A Nanobody Against a T9SS Type A Sorting Domain-Containing Protein: A Study in Molecular Recognition

The target is a T9SS type A sorting domain-containing protein from Chryseobacterium, possibly one domain of a longer chain.

Target sequence: MKSGQKLNIAIKNAKRNLKAEIYDMTGQLLTAARGSVEEINKKVNDRMQNLKTGIYIISIYDEDTSLYQSKIIKE

Starting binder, a nanobody numbered sequentially along the chain shown: QVQLQQSGGGLVQAGGSLRLSCAASGRTSSILSVGWFRQAPGKEREFVGGIRLSINLLTYADSVRGRFTISRDDAKATVYLQMNSLKPEDTAVYYCATGTTGGSLLDEDTYDIWGQGTQVTVSS

Modelled complex:
């Protein structure tokens, strides 16, 4: 992910109680956020701006169900 | 409360393989991480490898990468350490540990419940 670029997490918009987590490659949880797709997109992008160059994992859940998981390269 | 039972250690010749087991009982749904550590006589305990369960993230110490593999069986609440291409310097007591926090897998402070330890001895 290049400087100034924003992630666009697209999940069916009926969900209002999603959980988003960001991990580094050591498995350390860097942030957790809850909310609608719009709210987690904002919170995830805000957090990613402050992270150092590296590889991160973003994981999105509806309750206990994993909906989305991806590696993101911050450059 | 979580309890851990380790098994699978023993004596093996260099180049051989062993599989260690770490079976959890109790409130196992709260476990977020499992780590494997080892301690050779006269040495400090060192990280071997670990797994962040929710995201299936695996990480290994450089000294074992490519030779050791962590796997899981959720139905049995068990995590395994497959050790291949064993060397005499792998001789140690091996510990599994579990944690309920989002700390780094490499950090011993991430883990609050530790197994009893299993001796692994690799002869040349």
């Amino acid at each position: 992910m290049k400087s100034g670029q924003k992630l666009n997490i697209a999940i069916k918009n009926a969900k209002r109680n999603l959980k988003a987590e960001i991990y580094d490659m050591t498995g350390q949880l860097l942030t957790a956020a809850r909310g609608s797709v719009e709210e987690i997109n904002k919170k995830v992008n805000d957090r990613m701006q402050n992270l150092k160059t590296g590889i991160y994992i973003i994981s999105i859940y509806d309750e206990d169900t994993s909906l989305y998981q991806s590696k993101i390269i911050k450059e | 409360q979580v309890q851990l039972q380790q098994s699978g250690g023993g004596l093996v010749q260099a180049g051989g393989s062993l599989r260690l087991s770490c079976a959890a009982s109790g409130r196992t749904s709260s476990i977020l991480s499992v780590g494997w550590f080892r301690q050779a006589p006269g040495k400090e305990r060192e990280f071997v490898g670990g797994i962040r369960l929710s995201i299936n993230l695996l990480t290994y110490a450089d000294s074992v990468r490519g030779r050791f593999t962590i796997s899981r069986d959720d139905a049995k609440a068990t995590v395994y350490l497959q050790m291949n291409s064993l060397k005499p310097e792998d001789t140690a007591v091996y510990y599994c540990a579990t944690g309920t926090t989002g700390g780094s897998l490499l950090d011993e402070d991430t883990y609050d419940i530790w197994g009893q330890g299993t001796q692994v001895t690799v002869s040349s």

All structures here are computed models, and every effect on binding is a prediction drawn from them, not a measurement.

1. The first design carries L57I + L105F. In the starting binder, L57 lies in CDR2 and rests its side chain against the target's M25 and I57. L105, in CDR3, pairs backbone to backbone with T26 through a hydrogen bond and covers T26 and G27. In the event of L57I + L105F, affinity for the target will probably decrease, and by a large margin, so the starting binder remains the running best. The model places neither new side chain reliably. Both replacements stay hydrophobic, so a change of shape is the likelier problem than a change of polarity, but the pair cannot be separated.

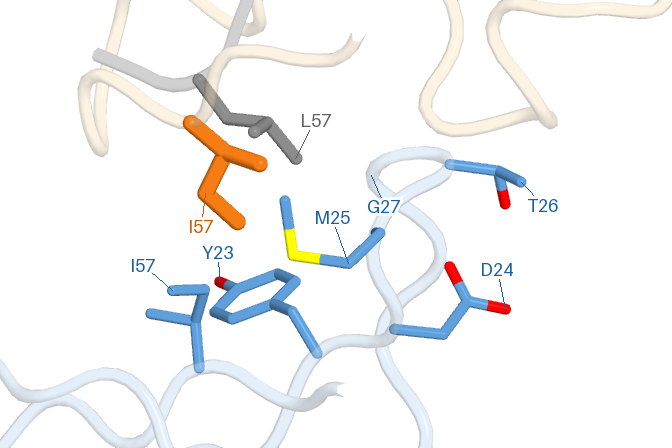
The L57I replacement, with the old side chain in gray, the new one in orange and target residues, among them M25 and I57, in blue. Each close-up shows one of several predicted models, with close polar atoms joined by dashes; some don't hold up in repeat predictions, and the text doesn't count them.

2. The next design is S54G, again in CDR2. S54 sits at the edge of the interface, in only light contact with the target's Y23, Y61 and Q69. Predicted binding to the target after S54G: unchanged, tentatively. The running best stays as it is. G54 still grazes Y61 and Q69 but no longer reaches Y23. The serine side chain is small and its contacts are slight, so it probably contributes little that glycine could take away.

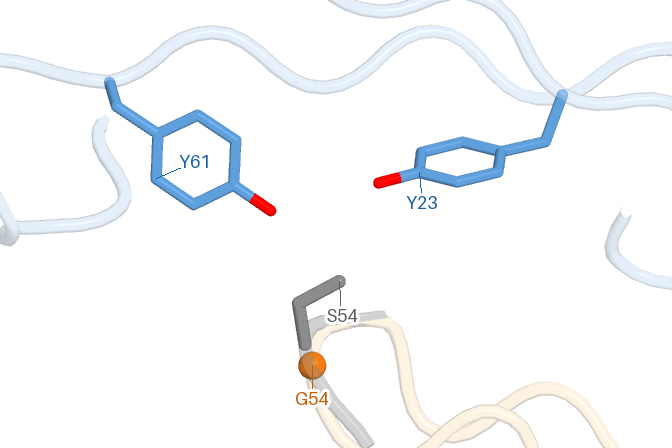
The S54G replacement beside the target's Y23 and Y61.

3. This design combines R52Y + L105N. R52, in CDR2, lies against the target's Y23, and its side chain hydrogen-bonds to the backbone of G27. L105 has the role already described, at T26 and G27. With R52Y + L105N introduced, the predicted affinity of the binder for the target falls steeply, and the running best is kept. No dependable contacts can be read for either new residue. One replacement removes a positive charge and the other puts a polar side chain where a hydrophobic one was. Either could plausibly do harm, and the design does not show which does.

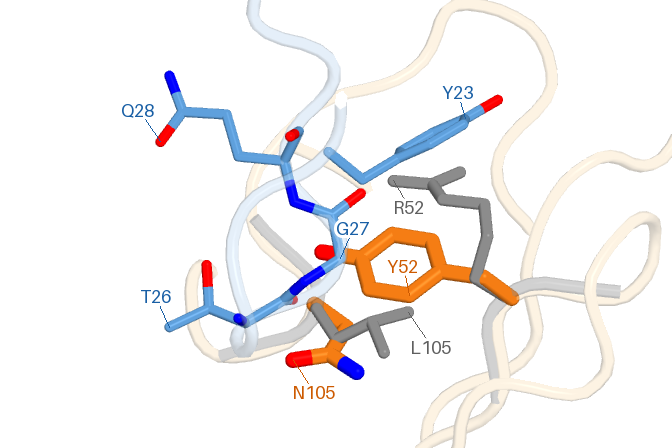
The R52Y + L105N replacements laid onto the earlier design's pose, near the target's Y23, T26, G27 and Q28.

4. The replacement here is G102I, in CDR3. G102 has no side chain to offer, but its backbone forms a hydrogen bond with the backbone of the target's L29. Variant G102I, evaluated against the target: a predicted loss in affinity. It is not carried forward. The position of I102 is uncertain in the model, so the fate of the backbone bond is unknown. A plausible reason is bulk, since isoleucine puts a large, branched side chain where there was none.

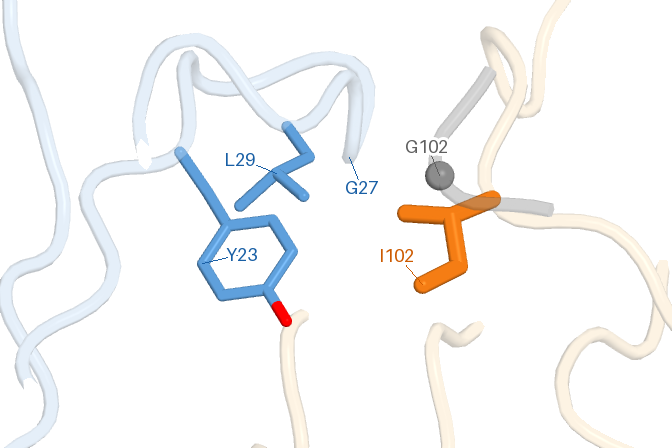
The G102I replacement near the target's Y23, G27 and L29.

5. Next comes S104T, also in CDR3. S104 makes a hydrogen bond to the target's T26. The S104T mutation severely compromises predicted affinity for the target, and the running best is unchanged. The model gives no trustworthy placement for T104. Threonine keeps the hydroxyl group that serine has, so the loss probably comes not from missing polarity but from the extra methyl group, which would matter if space here is tight.

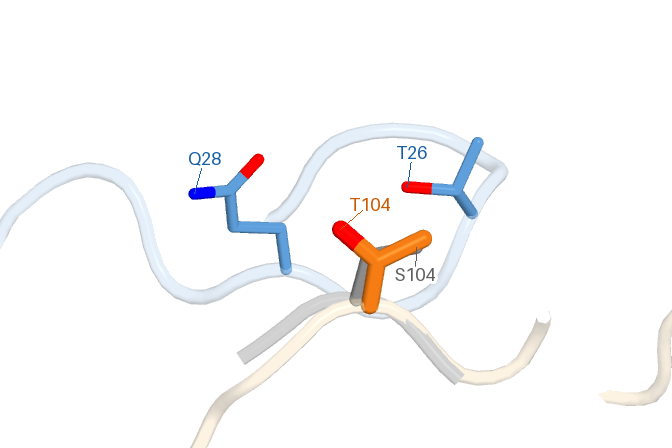
The S104T replacement near the target's T26 and Q28.

6. L106E changes another CDR3 residue. L106 lays its hydrophobic side chain on the target's T26. In the event of L106E, affinity for the target will probably decrease, though not as drastically as with S104T, and the running best stands. E106 has no settled position in the model. Glutamate exchanges a hydrophobic surface for a negative charge, and T26 has no charge to balance it, which may account for the loss.

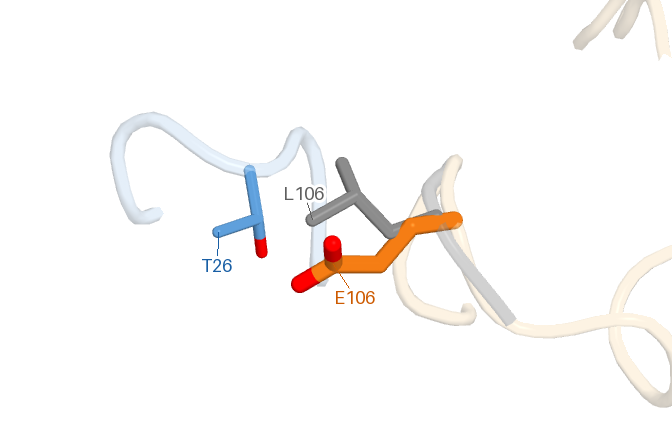
The L106E replacement beside the target's T26.

7. Two CDR3 replacements come together in G102S + E108L. G102 holds the target's L29 by a backbone-to-backbone hydrogen bond, while E108 has no lasting contact with the target. Predicted binding to the target after G102S + E108L: improved, tentatively. This design becomes the running best, and both replacements are carried forward. S102 keeps the backbone bond to L29 and adds side-chain contact with the same residue. L108, like E108, touches nothing on the target consistently. The added contact at L29 may help, but the gain belongs to the pair until one replacement is tested without the other.

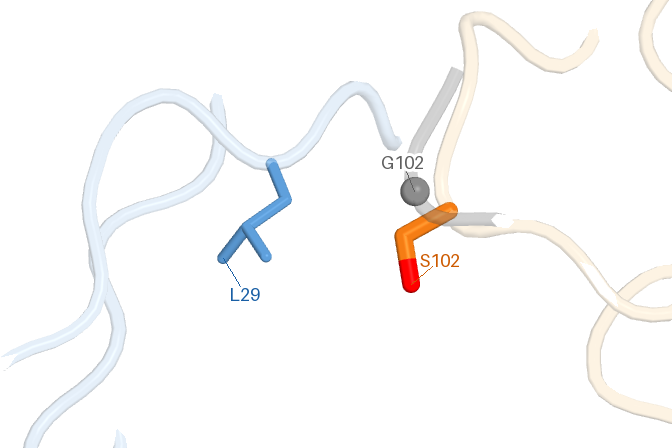
The G102S replacement beside the target's L29.

8. On the new running best, S54E + G103N is tried. S54 only skims the target's Y23 and Y61, and G103, in CDR3, is in similarly light contact with G27 and Q28. With S54E + G103N introduced, the predicted affinity of the binder for the target falls, and neither replacement is kept. E54 now lies against Y61, but its negative charge is close to that of the target's E21. N103 touches G27 and Q28 as lightly as before. Elsewhere, the backbone of S104 gains a hydrogen bond to Q28, while I55 loses its contact with I57 and Q69. Repulsion between E54 and E21 is a reasonable suspect, although the replacements are not separated.

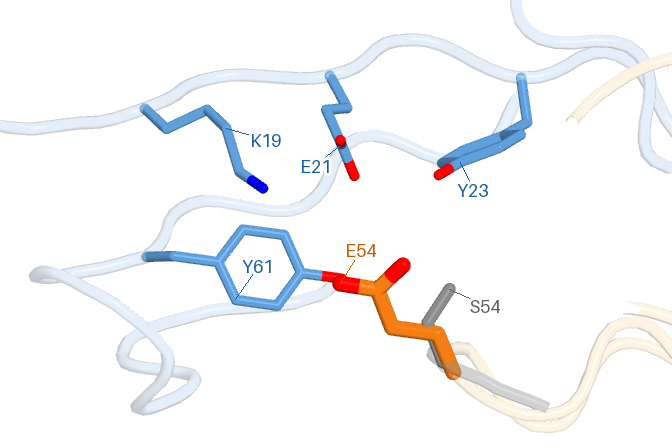
The S54E replacement near the target's K19, E21, Y23 and Y61.

9. S54R puts the opposite charge at the same CDR2 position. S54 is, as before, in slight contact with the target's Y23 and Y61. Variant S54R, evaluated against the target: a predicted gain in affinity. It becomes the running best, and R54 is carried forward. The arginine side chain lies against Y61, a firmer contact than serine makes. Its greater length and its positive charge, in a neighborhood that includes the acidic E21, probably both suit this edge of the target.

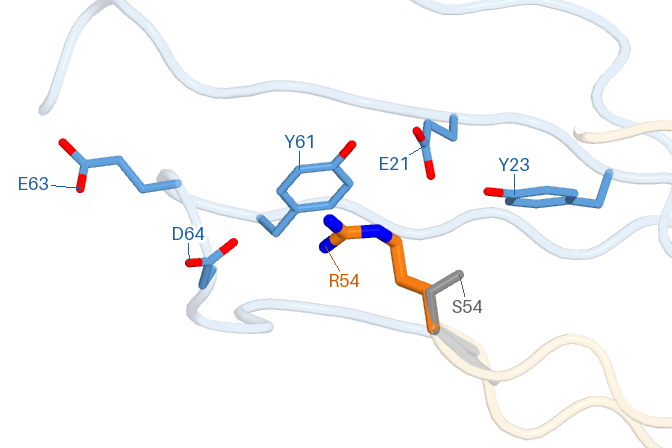
The S54R replacement near the target's E21, Y23, Y61, E63 and D64.

10. S102G restores the original glycine at position 102 while leaving L108 and R54 in place. S102 bonds backbone to backbone with the target's L29 and also touches it with its side chain. The S102G mutation spares predicted affinity for the target, and the running best, with S102, is retained. G102 keeps the backbone bond and loses only the side-chain contact. That contact is therefore probably worth little in this background, and the earlier gain from G102S + E108L cannot safely be credited to the serine.

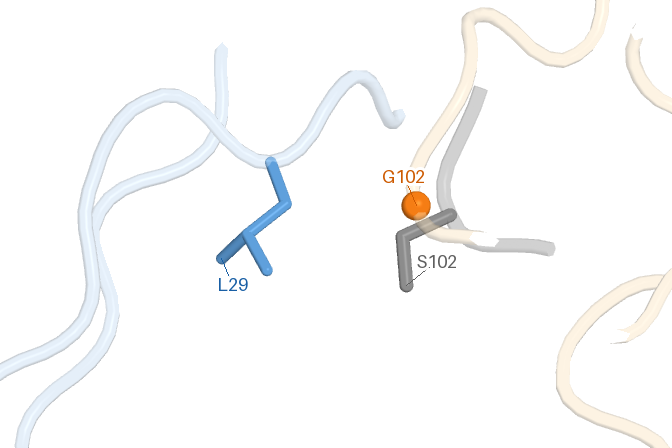
The S102G replacement beside the target's L29.

11. I55D alters the middle of CDR2. I55 lies against the target's Y23, I57 and Q69, and its backbone hydrogen-bonds to Q69. In the event of I55D, affinity for the target will probably decrease, and greatly. The running best does not change. The model cannot settle where D55 goes. Aspartate brings a negative charge to a place where isoleucine meets the hydrophobic I57 and the ring of Y23, and burying a charge there without a partner is likely to be costly.

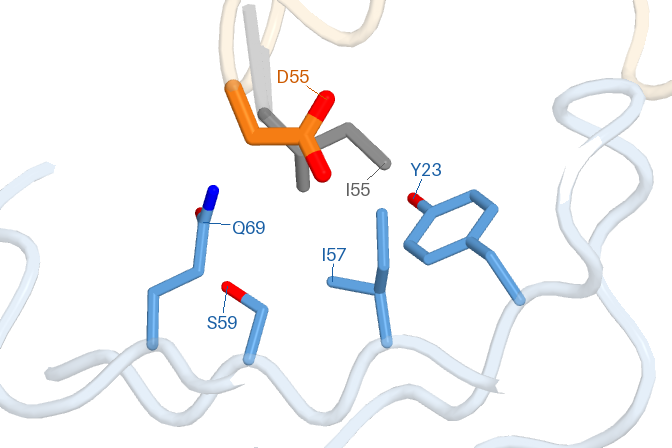
The I55D replacement laid onto the earlier design's pose, near the target's Y23, I57, S59 and Q69.

12. S104Q returns to the serine that hydrogen-bonds to the target's T26. Predicted binding to the target after S104Q: strongly reduced, tentatively. The design is set aside. Q104 lies against T26 and Q28, but the hydrogen bond to T26 is no longer seen. Elsewhere, the side chain of T59 gains a hydrogen bond to the backbone of M25, which evidently does not compensate. Glutamine is polar but much larger than serine, so size is again the likely obstacle, as it may be for S104T.

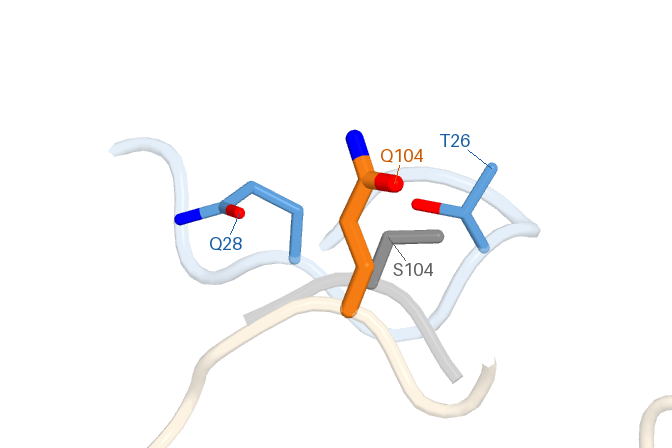
The S104Q replacement near the target's T26 and Q28.

13. L57V shortens a hydrophobic side chain in CDR2. In the running best, L57 rests on the target's M25. With L57V introduced, the predicted affinity of the binder for the target drops sharply, and leucine stays. V57 touches I57 instead of M25, and the neighboring I55 loses its own contact with I57. Valine is as hydrophobic in character as leucine but shorter, so it probably fails to cover M25. Polarity alone does not satisfy this position; reach seems to count as well.

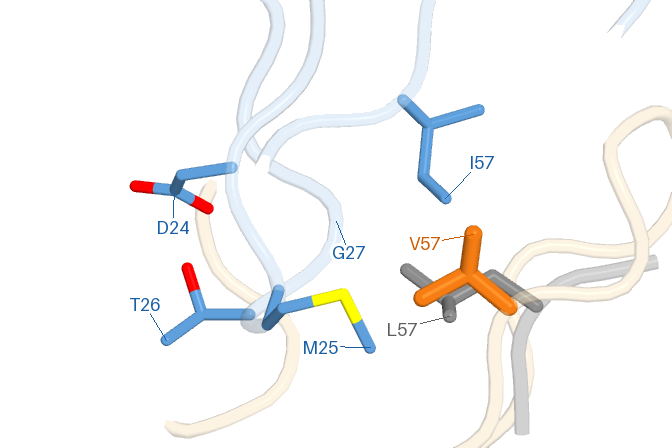
The L57V replacement near the target's D24, M25, T26, G27 and I57.

14. I55L is a subtle exchange, between two side chains with the same number of atoms. I55 covers the target's Y23, I57 and Q69 and bonds to Q69 through its backbone. Variant I55L, evaluated against the target: a predicted loss in affinity, plain but smaller than that for I55D. The running best is kept. L55 retains Y23, Q69 and the backbone bond but loses I57. R52 gains contact with G27, and the backbone of S104 gains a hydrogen bond to Q28, yet the result is still worse. The different branching of leucine probably fits less well against I57.

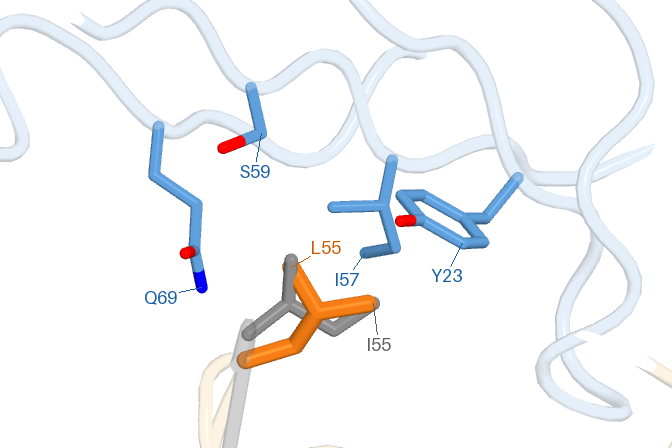
The I55L replacement near the target's Y23, I57, S59 and Q69.

15. R52E reverses a charge in CDR2. R52 lies on the target's Y23, and its side chain hydrogen-bonds to the backbone of G27. The R52E mutation heavily compromises predicted affinity for the target, and arginine remains in the running best. E52 has no reliable position in the model. Glutamate is shorter than arginine and negative rather than positive, so it probably cannot replace either the coverage of Y23 or the bond to G27.

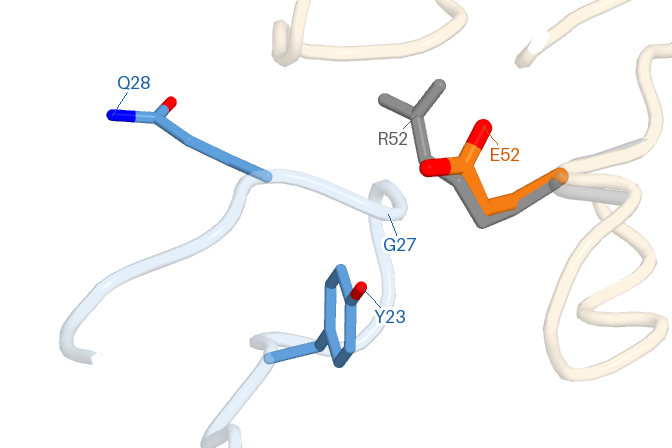
The R52E replacement laid onto the earlier design's pose, near the target's Y23, G27 and Q28.

16. L32K lies in CDR1, away from the residues discussed so far. L32 has no lasting contact with the target. In the event of L32K, affinity for the target will probably increase. The design becomes the running best, and K32 is carried forward. K32 does not touch the target consistently either. The one recorded change is that R52 now also lies against G27. That is thin evidence, and the contacts do not really explain the gain.

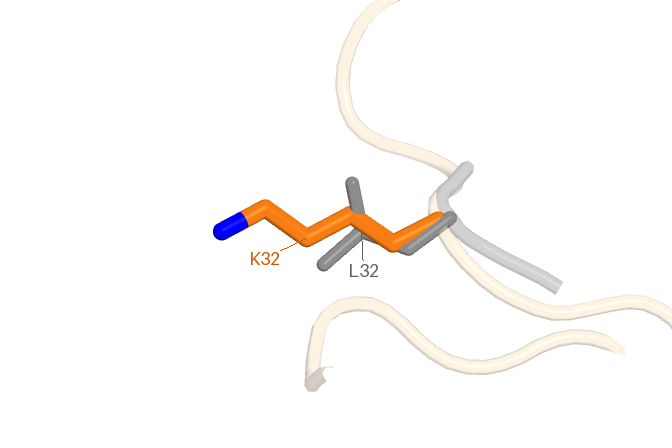
The L32K replacement, with no target residue close enough to be drawn.

17. S102G is tried once more, now with K32 present. S102 still has its backbone bond to the target's L29 and its side-chain contact there. Predicted binding to the target after S102G: unchanged, tentatively. The running best keeps its serine. G102 preserves the backbone bond, while the model loses the contact of R52 with G27 and a salt bridge between R54 and E21. Since the prediction barely moves, these differences probably carry little weight here, or reflect small shifts between models.

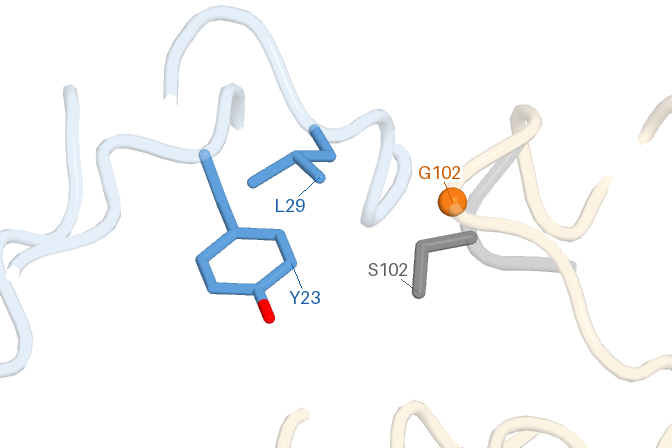
The S102G replacement near the target's Y23 and L29.

The overall best is thus the design that adds L32K to the earlier gains. It differs from the starting binder by L32K + S54R + G102S + E108L and is predicted to bind far better, with moderate confidence in its modelled interface. There R54 forms a salt bridge with the target's E21, lies against Y61 and hydrogen-bonds to Y61 through its backbone.

Final binder: QVQLQQSGGGLVQAGGSLRLSCAASGRTSSIKSVGWFRQAPGKEREFVGGIRLRINLLTYADSVRGRFTISRDDAKATVYLQMNSLKPEDTAVYYCATGTTSGSLLDLDTYDIWGQGTQVTVSS

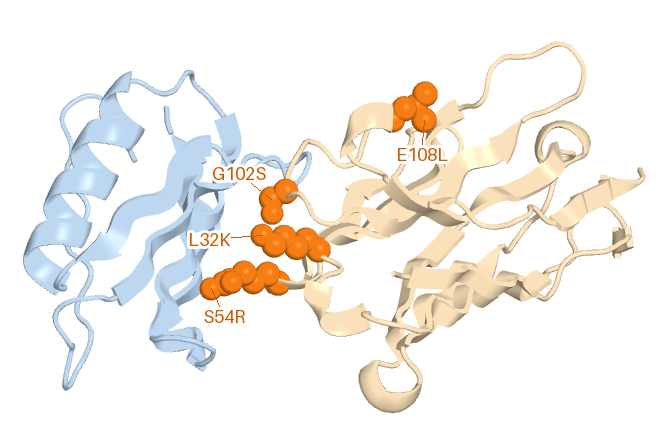
The whole final complex, with the target in pale blue, the binder in pale orange and the side chains that differ from the start as orange spheres.

What this target wants, as far as the predictions go, is a hydrophobic center in CDR2 with positive charge beside it. Position 55 favors isoleucine, which covers the target's Y23, I57 and Q69; leucine is worse and aspartate much worse. Position 57 favors leucine, long enough to reach M25; valine fails alone, and isoleucine fails in company with L105F. Position 52 favors arginine, for Y23 and the backbone of G27. Glutamate is strongly disfavored there, and tyrosine fails only in a pair, so its share is unknown. At position 54, near E21 and Y61, arginine is favored, serine and glycine look equivalent, and glutamate is suspect, though it was tested only alongside G103N.

In CDR3 the predictions favor small residues at two positions. Serine at 104 bonds to T26, and both larger replacements cost a great deal. At 102, glycine and serine serve about equally beside L29, while isoleucine is worse. Leucine at 106 is preferred to glutamate against T26. Leucine at 105 is best left alone, although its replacements were tried only in pairs. Finally, K32 and L108 belong to designs predicted to improve without touching the target themselves. The gain with K32 has no clear cause, and that with L108 cannot be separated from G102S, so neither should be taken as a general rule.